The target was the SCP2 sterol-binding domain-containing protein from a Hydrogenedentes bacterium.

Target sequence: MADTAKEFDTAKEFFDGLKDSIDPEKIKGIDATYQWDIAEAGKWYAVLLDGGVEVSEGEAESSDITISCSESDWLDIVSGKLNGQMAFLTGKLKIQGDMSLAMKLQSFTG

Starting binder sequence: QSLIDKIYEKLDRLKDKVENRPDLKEKVETAREAAEIIASFMESKEEKGEELDEEEAEVLASLLQGLIDFIQDIAAIIANN

Structure prediction before any mutation:
Amino acid sequence: MADTAKEFDTAKEFFDGLKDSIDPEKIKGIDATYQWDIAEAGKWYAVLLDGGVEVSEGEAESSDITISCSESDWLDIVSGKLNGQMAFLTGKLKIQGDMSLAMKLQSFTG
Amino acid sequence: QSLIDKIYEKLDRLKDKVENRPDLKEKVETAREAAEIIASFMESKEEKGEELDEEEAEVLASLLQGLIDFIQDIAAIIANN
Repeated sequence: MADTAKEFDTAKEFFDGLKDSIDPEKIKGIDATYQWDIAEAGKWYAVLLDGGVEVSEGEAESSDITISCSESDWLDIVSGKLNGQMAFLTGKLKIQGDMSLAMKLQSFTG
Repeated sequence: QSLIDKIYEKLDRLKDKVENRPDLKEKVETAREAAEIIASFMESKEEKGEELDEEEAEVLASLLQGLIDFIQDIAAIIANN
């Protein structure tokens, strides 16, 4: 038995695979645009609509929530090395916008 | 008195104790910013007459407990010099 945590070398690697990694059941009922601003790595956004998701590099024309952090912190969060809630509470992860959407982020990215 | 008000009271008490400790002052300010975001979320739900769904309630409870723990960690550092 092997239990290997998913690790990414870069934020781009994570976001390039995000669409395919998302369980549609986890995003059912979410119609929103999530914006990421990953310091030193770049920006990505995901449009969630009708149980589907499309991920693009860059800045969305508008977004419902923006998530900001360093590349290393993001990689630690998605690999499970850093608890996302503690990252928010301790200021490593900045959230602007709809907090309800932020709460749902954990279920489809982690 | 709400749990968030109790958190603010704890942060206010720590504020004077960390005035000359820049690393701890930053931690207190960070905790207060998180508390303000959580409070704003709770106020928005109340103003809209919306109930928390199960996931929101679970995450909110976890966030509030985590914030209390963070504040207690700061207090412990102060007590240990």

All structures and binding effects described here came from prediction rather than measurement.

The first mutant, E55F, replaced a glutamate in binder helix 3 that formed a salt bridge with target K104. It ranked about level with the parent sequence, the best design up to that point, and was not retained. The phenylalanine lay against target M103 and K104, while binder D53 also lost its salt bridge to that lysine. Nonpolar contact may have roughly compensated for the lost charge pairing.

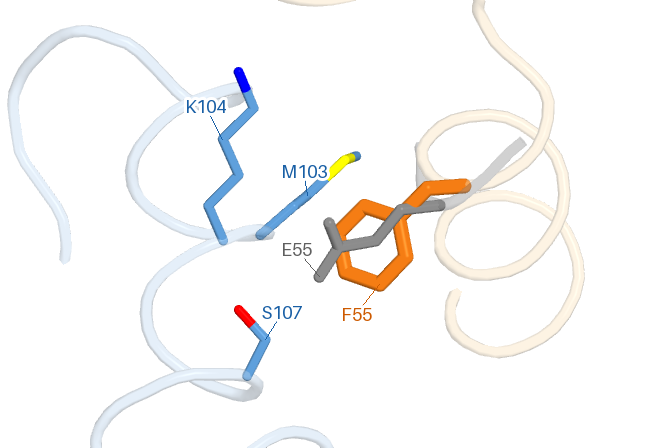
Binder change E55F near target M103, K104 and S107, with the old side chain in gray, the new one in orange and target residues in blue. Dashes in these pictures mark polar contacts in a single prediction; the text follows the consensus of the predictions, so the two can differ.

In I37Q/E55I, the changes fell on a helix 2 isoleucine resting against target F88 and on the glutamate paired with target K104. This mutant ranked higher and became the parent sequence. Binder Q37 still met F88 and added a hydrogen bond to the backbone of target I95, while binder I55 and E56 both packed against K104. An amide anchored to the backbone and nonpolar contact along the lysine were both plausible benefits, but their contributions could not be separated.

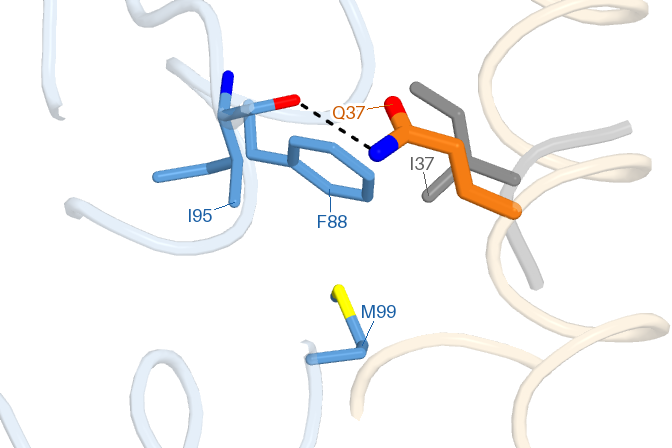
Binder change I37Q with target F88, I95 and M99.

D53T/S62N altered the binder loop aspartate paired with target K104 and a helix 3 serine hydrogen-bonded to target Q85. The pair was predicted to be damaging and was discarded. T53 made no persistent target contact, N62 only grazed Q85, and binder I55 and E56 no longer packed against K104. Loosening around the lysine was a possible cause, although the asparagine may also have contributed.

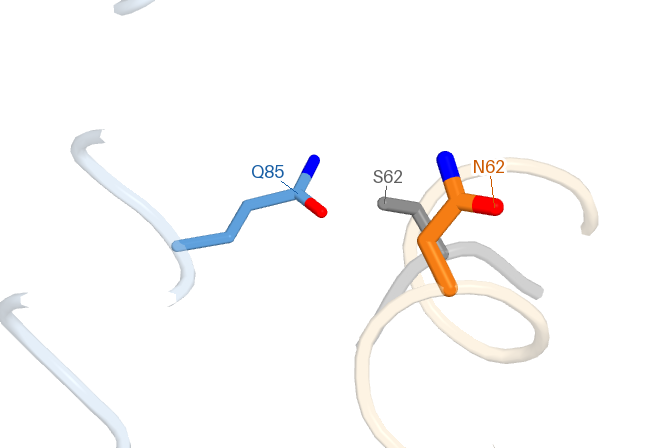
Binder change S62N beside target Q85.

Q37M/G66Y exchanged the binder glutamine that touched target F88 and the I95 backbone, along with a helix 3 glycine that scarcely reached target M86 and L89. The mutant ranked lower than the parent sequence. Y66 hydrogen-bonded to target N83 and lay across N83, Q85, M86 and L89, but binder F70 lost contact with L89. M37 met F88 and I95 without the backbone hydrogen bond, which a methionine side chain cannot donate. These losses may have outweighed the tyrosine's broader contact.

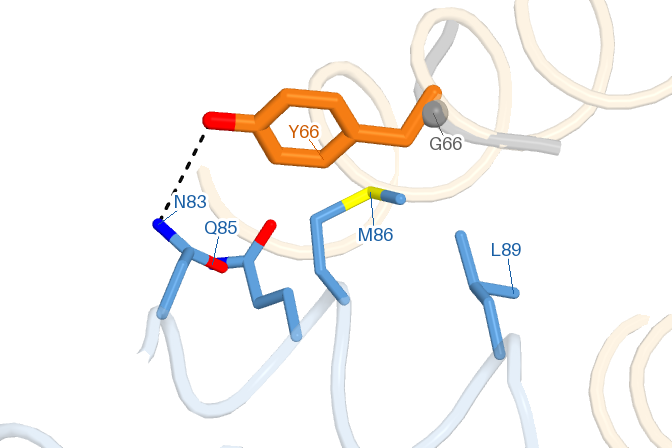
Binder change G66Y with target N83, Q85, M86 and L89.

Two helix 3 positions changed in E56M/L67M. Binder E56 had hydrogen-bonded to target S100 and packed against M103 and K104, while binder L67 had rested on target L89. The combination was predicted to be severely damaging. Both methionines kept the same neighbours, but the S100 hydrogen bond disappeared. Binder I38 gained contact with target F88, whereas binder I55, L63 and F70 lost theirs with target K104, F88 and L89, respectively. Flexible nonpolar chains apparently could not replace the carboxylate, the branched leucine, or both.

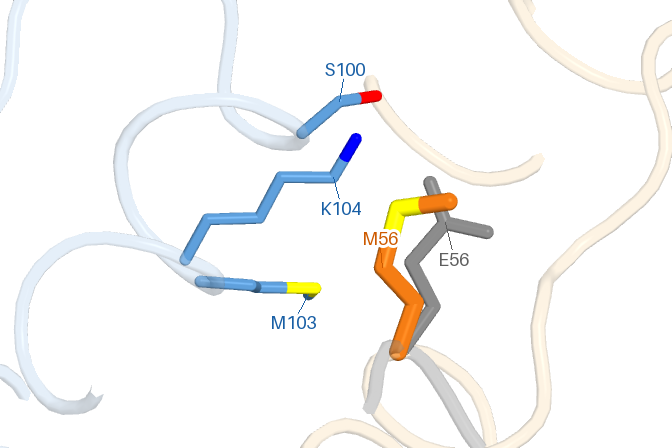
Binder change E56M with target S100, M103 and K104.

V59W/Q72E, also in helix 3, combined a change at the valine touching target M103 with one at a glutamine that had no lasting target contact. It ranked far below the parent sequence. Yet W59 packed against target Q85 and M103 and hydrogen-bonded to Q106 and the M103 backbone. Binder I55 also reached M103, E56 stopped packing against target K104, and E72 stayed clear of the target. The contacts did not explain so large a drop, though strain from the bulky ring or the added charge might have mattered.

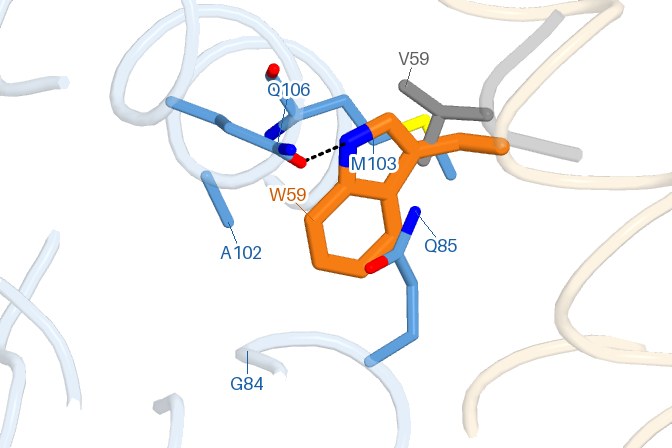
Binder change V59W among target G84, Q85, A102, M103 and Q106.

In E56S/L63K, serine replaced the binder glutamate that engaged target S100, M103 and K104, and lysine replaced a helix 3 leucine lying against target Q85, F88 and L89. This mutant ranked much lower. Its position on the target could not be predicted with confidence, so no new contacts could be assigned. The serine may have been too short to reach its partners, and the lysine would probably have brought a charge into a largely nonpolar patch.

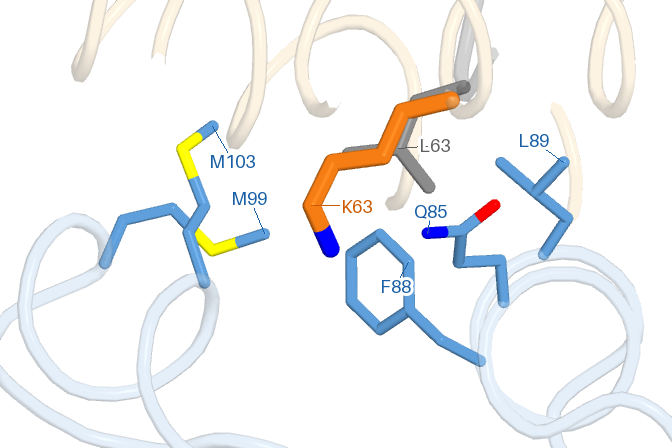
Binder change L63K, laid onto the pose of the parent sequence, with target Q85, F88, L89, M99 and M103.

A34K/E56Y replaced a helix 2 alanine next to target F88 and L89, together with the same glutamate at target S100, M103 and K104. Heavy damage to binding was predicted. K34 kept the alanine's neighbours and hydrogen-bonded to the F88 backbone, and Y56 kept the glutamate's neighbours without bonding to S100. Binder L60 reached target M103, but binder D53 and I55 both disengaged from K104. The larger side chains may have shifted the binder, with the removal of a negative charge near the lysine adding to the cost.

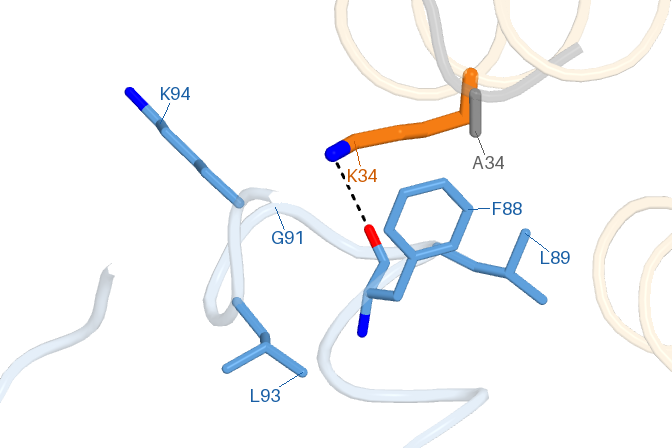
Binder change A34K with target F88, L89, G91, L93 and K94.

The single change Y8L lay in binder helix 1, where the tyrosine made no consistent contact with the target. It was predicted to be advantageous and joined I37Q/E55I in the parent sequence. The leucine likewise stayed off the target, while binder I38 gained contact with target F88 and binder F70 lost contact with target L89 and T90. The benefit was presumably indirect, perhaps because leucine, which favors helices, altered how the binder's own helices settled together.

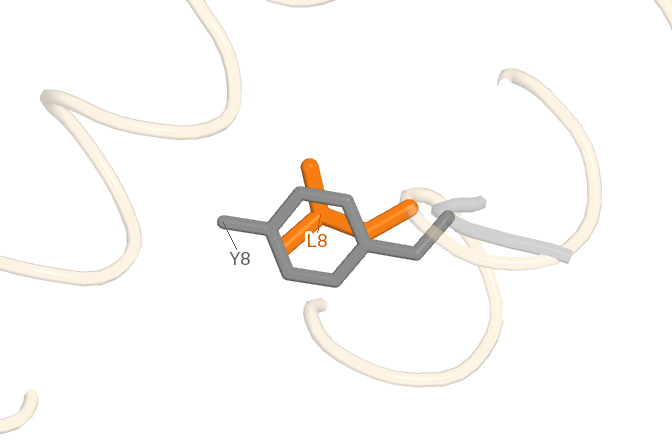
Binder change Y8L, with no target residue near enough to be drawn.

With A34I, the helix 2 alanine against target F88 and L89 was changed on its own. The mutant ranked lower and was set aside. Isoleucine touched the same residues, but binder T30, I38 and E56 no longer packed against target T90, F88 and K104, respectively. As with lysine at this position, the extra bulk may have held the binder away from surfaces that alanine allowed it to approach.

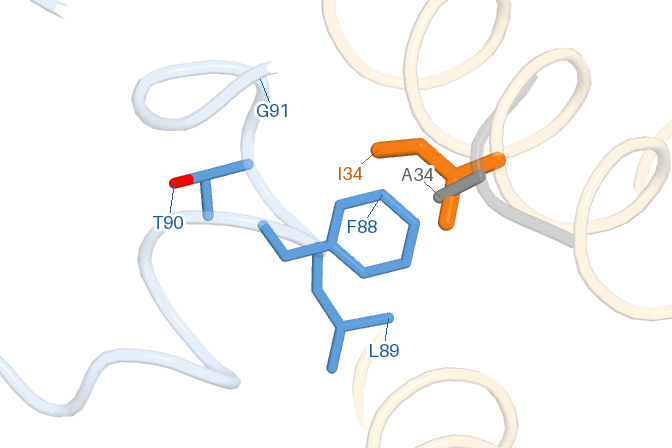
Binder change A34I with target F88, L89, T90 and G91.

I55L/E56D made two chemically conservative changes, at the binder isoleucine on target K104 and the adjacent glutamate on target S100, M103 and K104. The result ranked far lower. L55 left K104 and merely brushed target S107. D56 touched M103 and formed a salt bridge with K104, but lacked the S100 hydrogen bond. Preserving charge and hydrophobicity was insufficient, which suggested that side-chain length or branching mattered here.

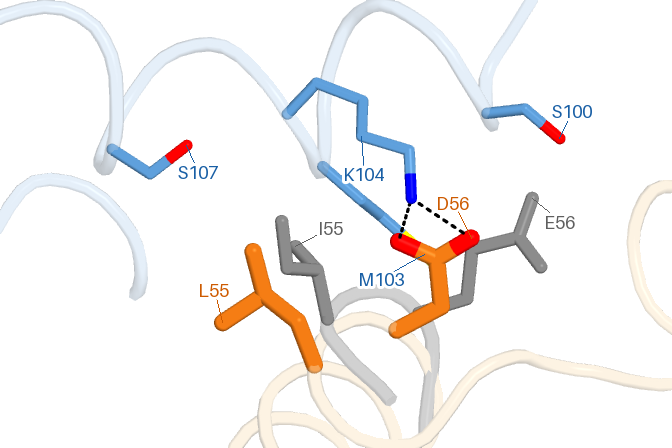
Binder changes I55L/E56D with target S100, M103, K104 and S107.

F41D substituted aspartate for the helix 2 phenylalanine that spanned target M99, S100 and M103. This change alone was predicted to be highly damaging. Of those partners D41 retained only M99, and it sat near the like charge of target D98. Binder K45 hydrogen-bonded to S100 and binder L60 met M103, without making up the difference. The likely causes were the loss of a broad nonpolar face over the methionines and repulsion between the aspartates.

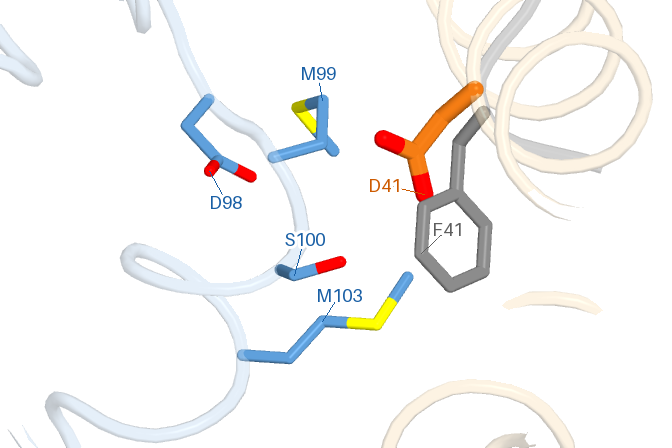
Binder change F41D with target D98, M99, S100 and M103.

F41V/I55Y changed the same phenylalanine on target M99, S100 and M103, as well as the binder isoleucine on target K104. It ranked far beneath the parent sequence. V41 reached only M99, Y55 lay against target S107 instead of K104, and binder E56 lost its hydrogen bond to S100. Valine was probably too small to cover the patch, though the tyrosine could have shared responsibility.

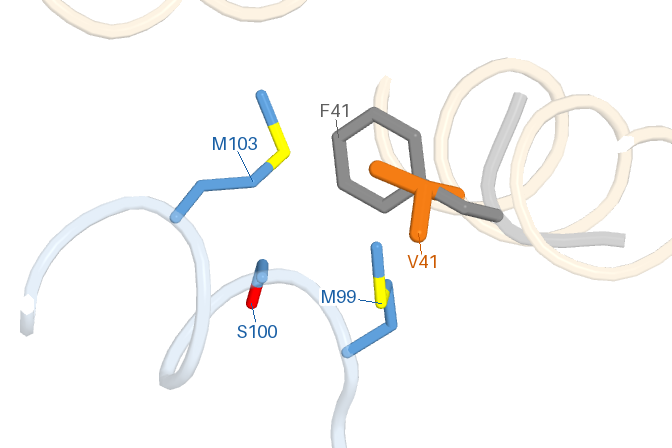
Binder change F41V with target M99, S100 and M103.

L63N placed an amide where the helix 3 leucine had met target Q85, F88 and L89. The mutant ranked lower. Asparagine made only glancing contact with target Q85, L89 and M103, and none with F88. Taken with the lysine tried earlier, this suggested that the site needed a nonpolar side chain large enough to fill it.

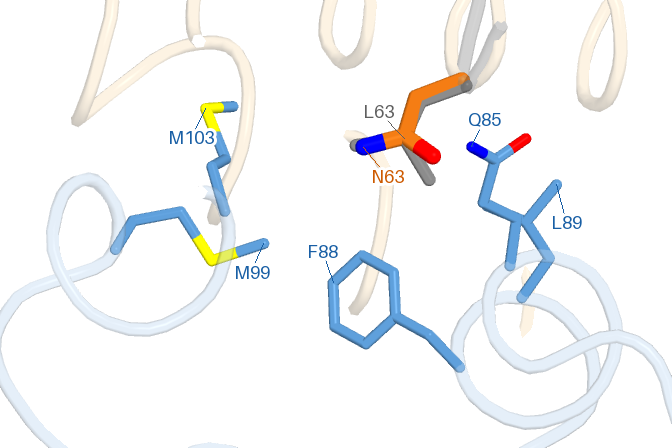
Binder change L63N with target Q85, F88, L89, M99 and M103.

S62F altered a helix 3 serine that, in the current parent sequence, only skimmed target Q85. The change was predicted to be tolerated but offered no clear gain, so serine was kept. The ring lay against target N83, Q85 and M86. This partly polar surface apparently had room for a large side chain but gave little in return for covering it.

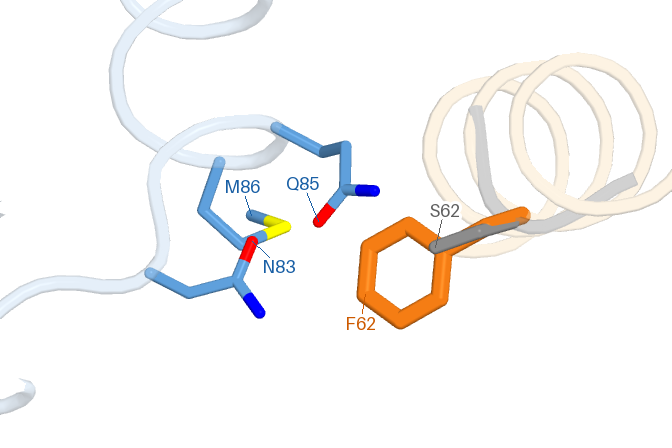
Binder change S62F with target N83, Q85 and M86.

F41Y/L67K added a hydroxyl to the binder ring on target M99, S100 and M103, and replaced the binder leucine on target L89 with lysine. The pair was predicted to be very damaging. Y41 kept the phenylalanine's partners, K67 stayed against L89 and hydrogen-bonded to its backbone, and binder K45 bonded to S100. The contacts alone did not account for the decline. Bringing polar groups into nonpolar surroundings at either position may have cost more than the new bonds returned.

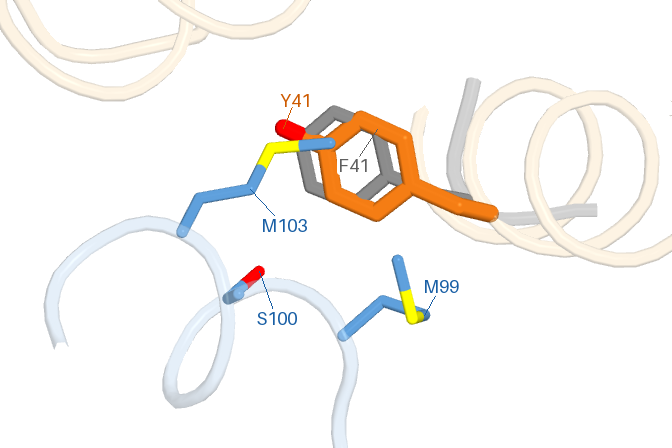
Binder change F41Y with target M99, S100 and M103.

The best design overall carried Y8L/I37Q/E55I. It ranked far higher than the starting binder, and its interface was predicted with confidence.

Final binder sequence: QSLIDKILEKLDRLKDKVENRPDLKEKVETAREAAEQIASFMESKEEKGEELDEIEAEVLASLLQGLIDFIQDIAAIIANN

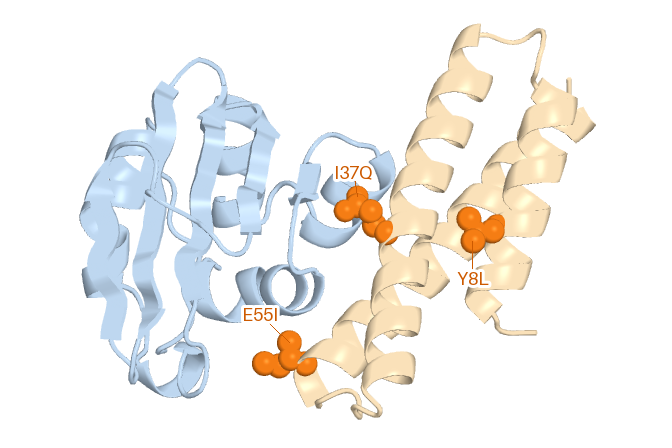
The final complex, with the target in pale blue, the binder in pale orange and the side chains that differ from the start as orange spheres.

The predictions favored a binder whose helices 2 and 3 fitted closely over target F88, L89, M99 and M103. The clearest preferences, each supported by a single change, were a large nonpolar ring at binder position 41, a leucine-like side chain at 63 and a small residue at 34. Binder I38, V59 and L67 completed this nonpolar surface, with T30 resting on target T90. Away from the interface, leucine was preferred to tyrosine at binder position 8.

Around that surface, the favored design had Q37 bonded to the target I95 backbone, I55 along target K104, D53 paired with the same lysine, and E56 bonded to target S100. Every mutant that replaced E56 ranked far lower, although each also carried another change. The predictions argued against a negative charge near target D98, polar residues at binder position 63 and added bulk at 34, and less directly against lysine at 67. Large aromatic residues at binder positions 59, 62 and 66 widened the contact, but none of those mutants ranked higher than its parent sequence.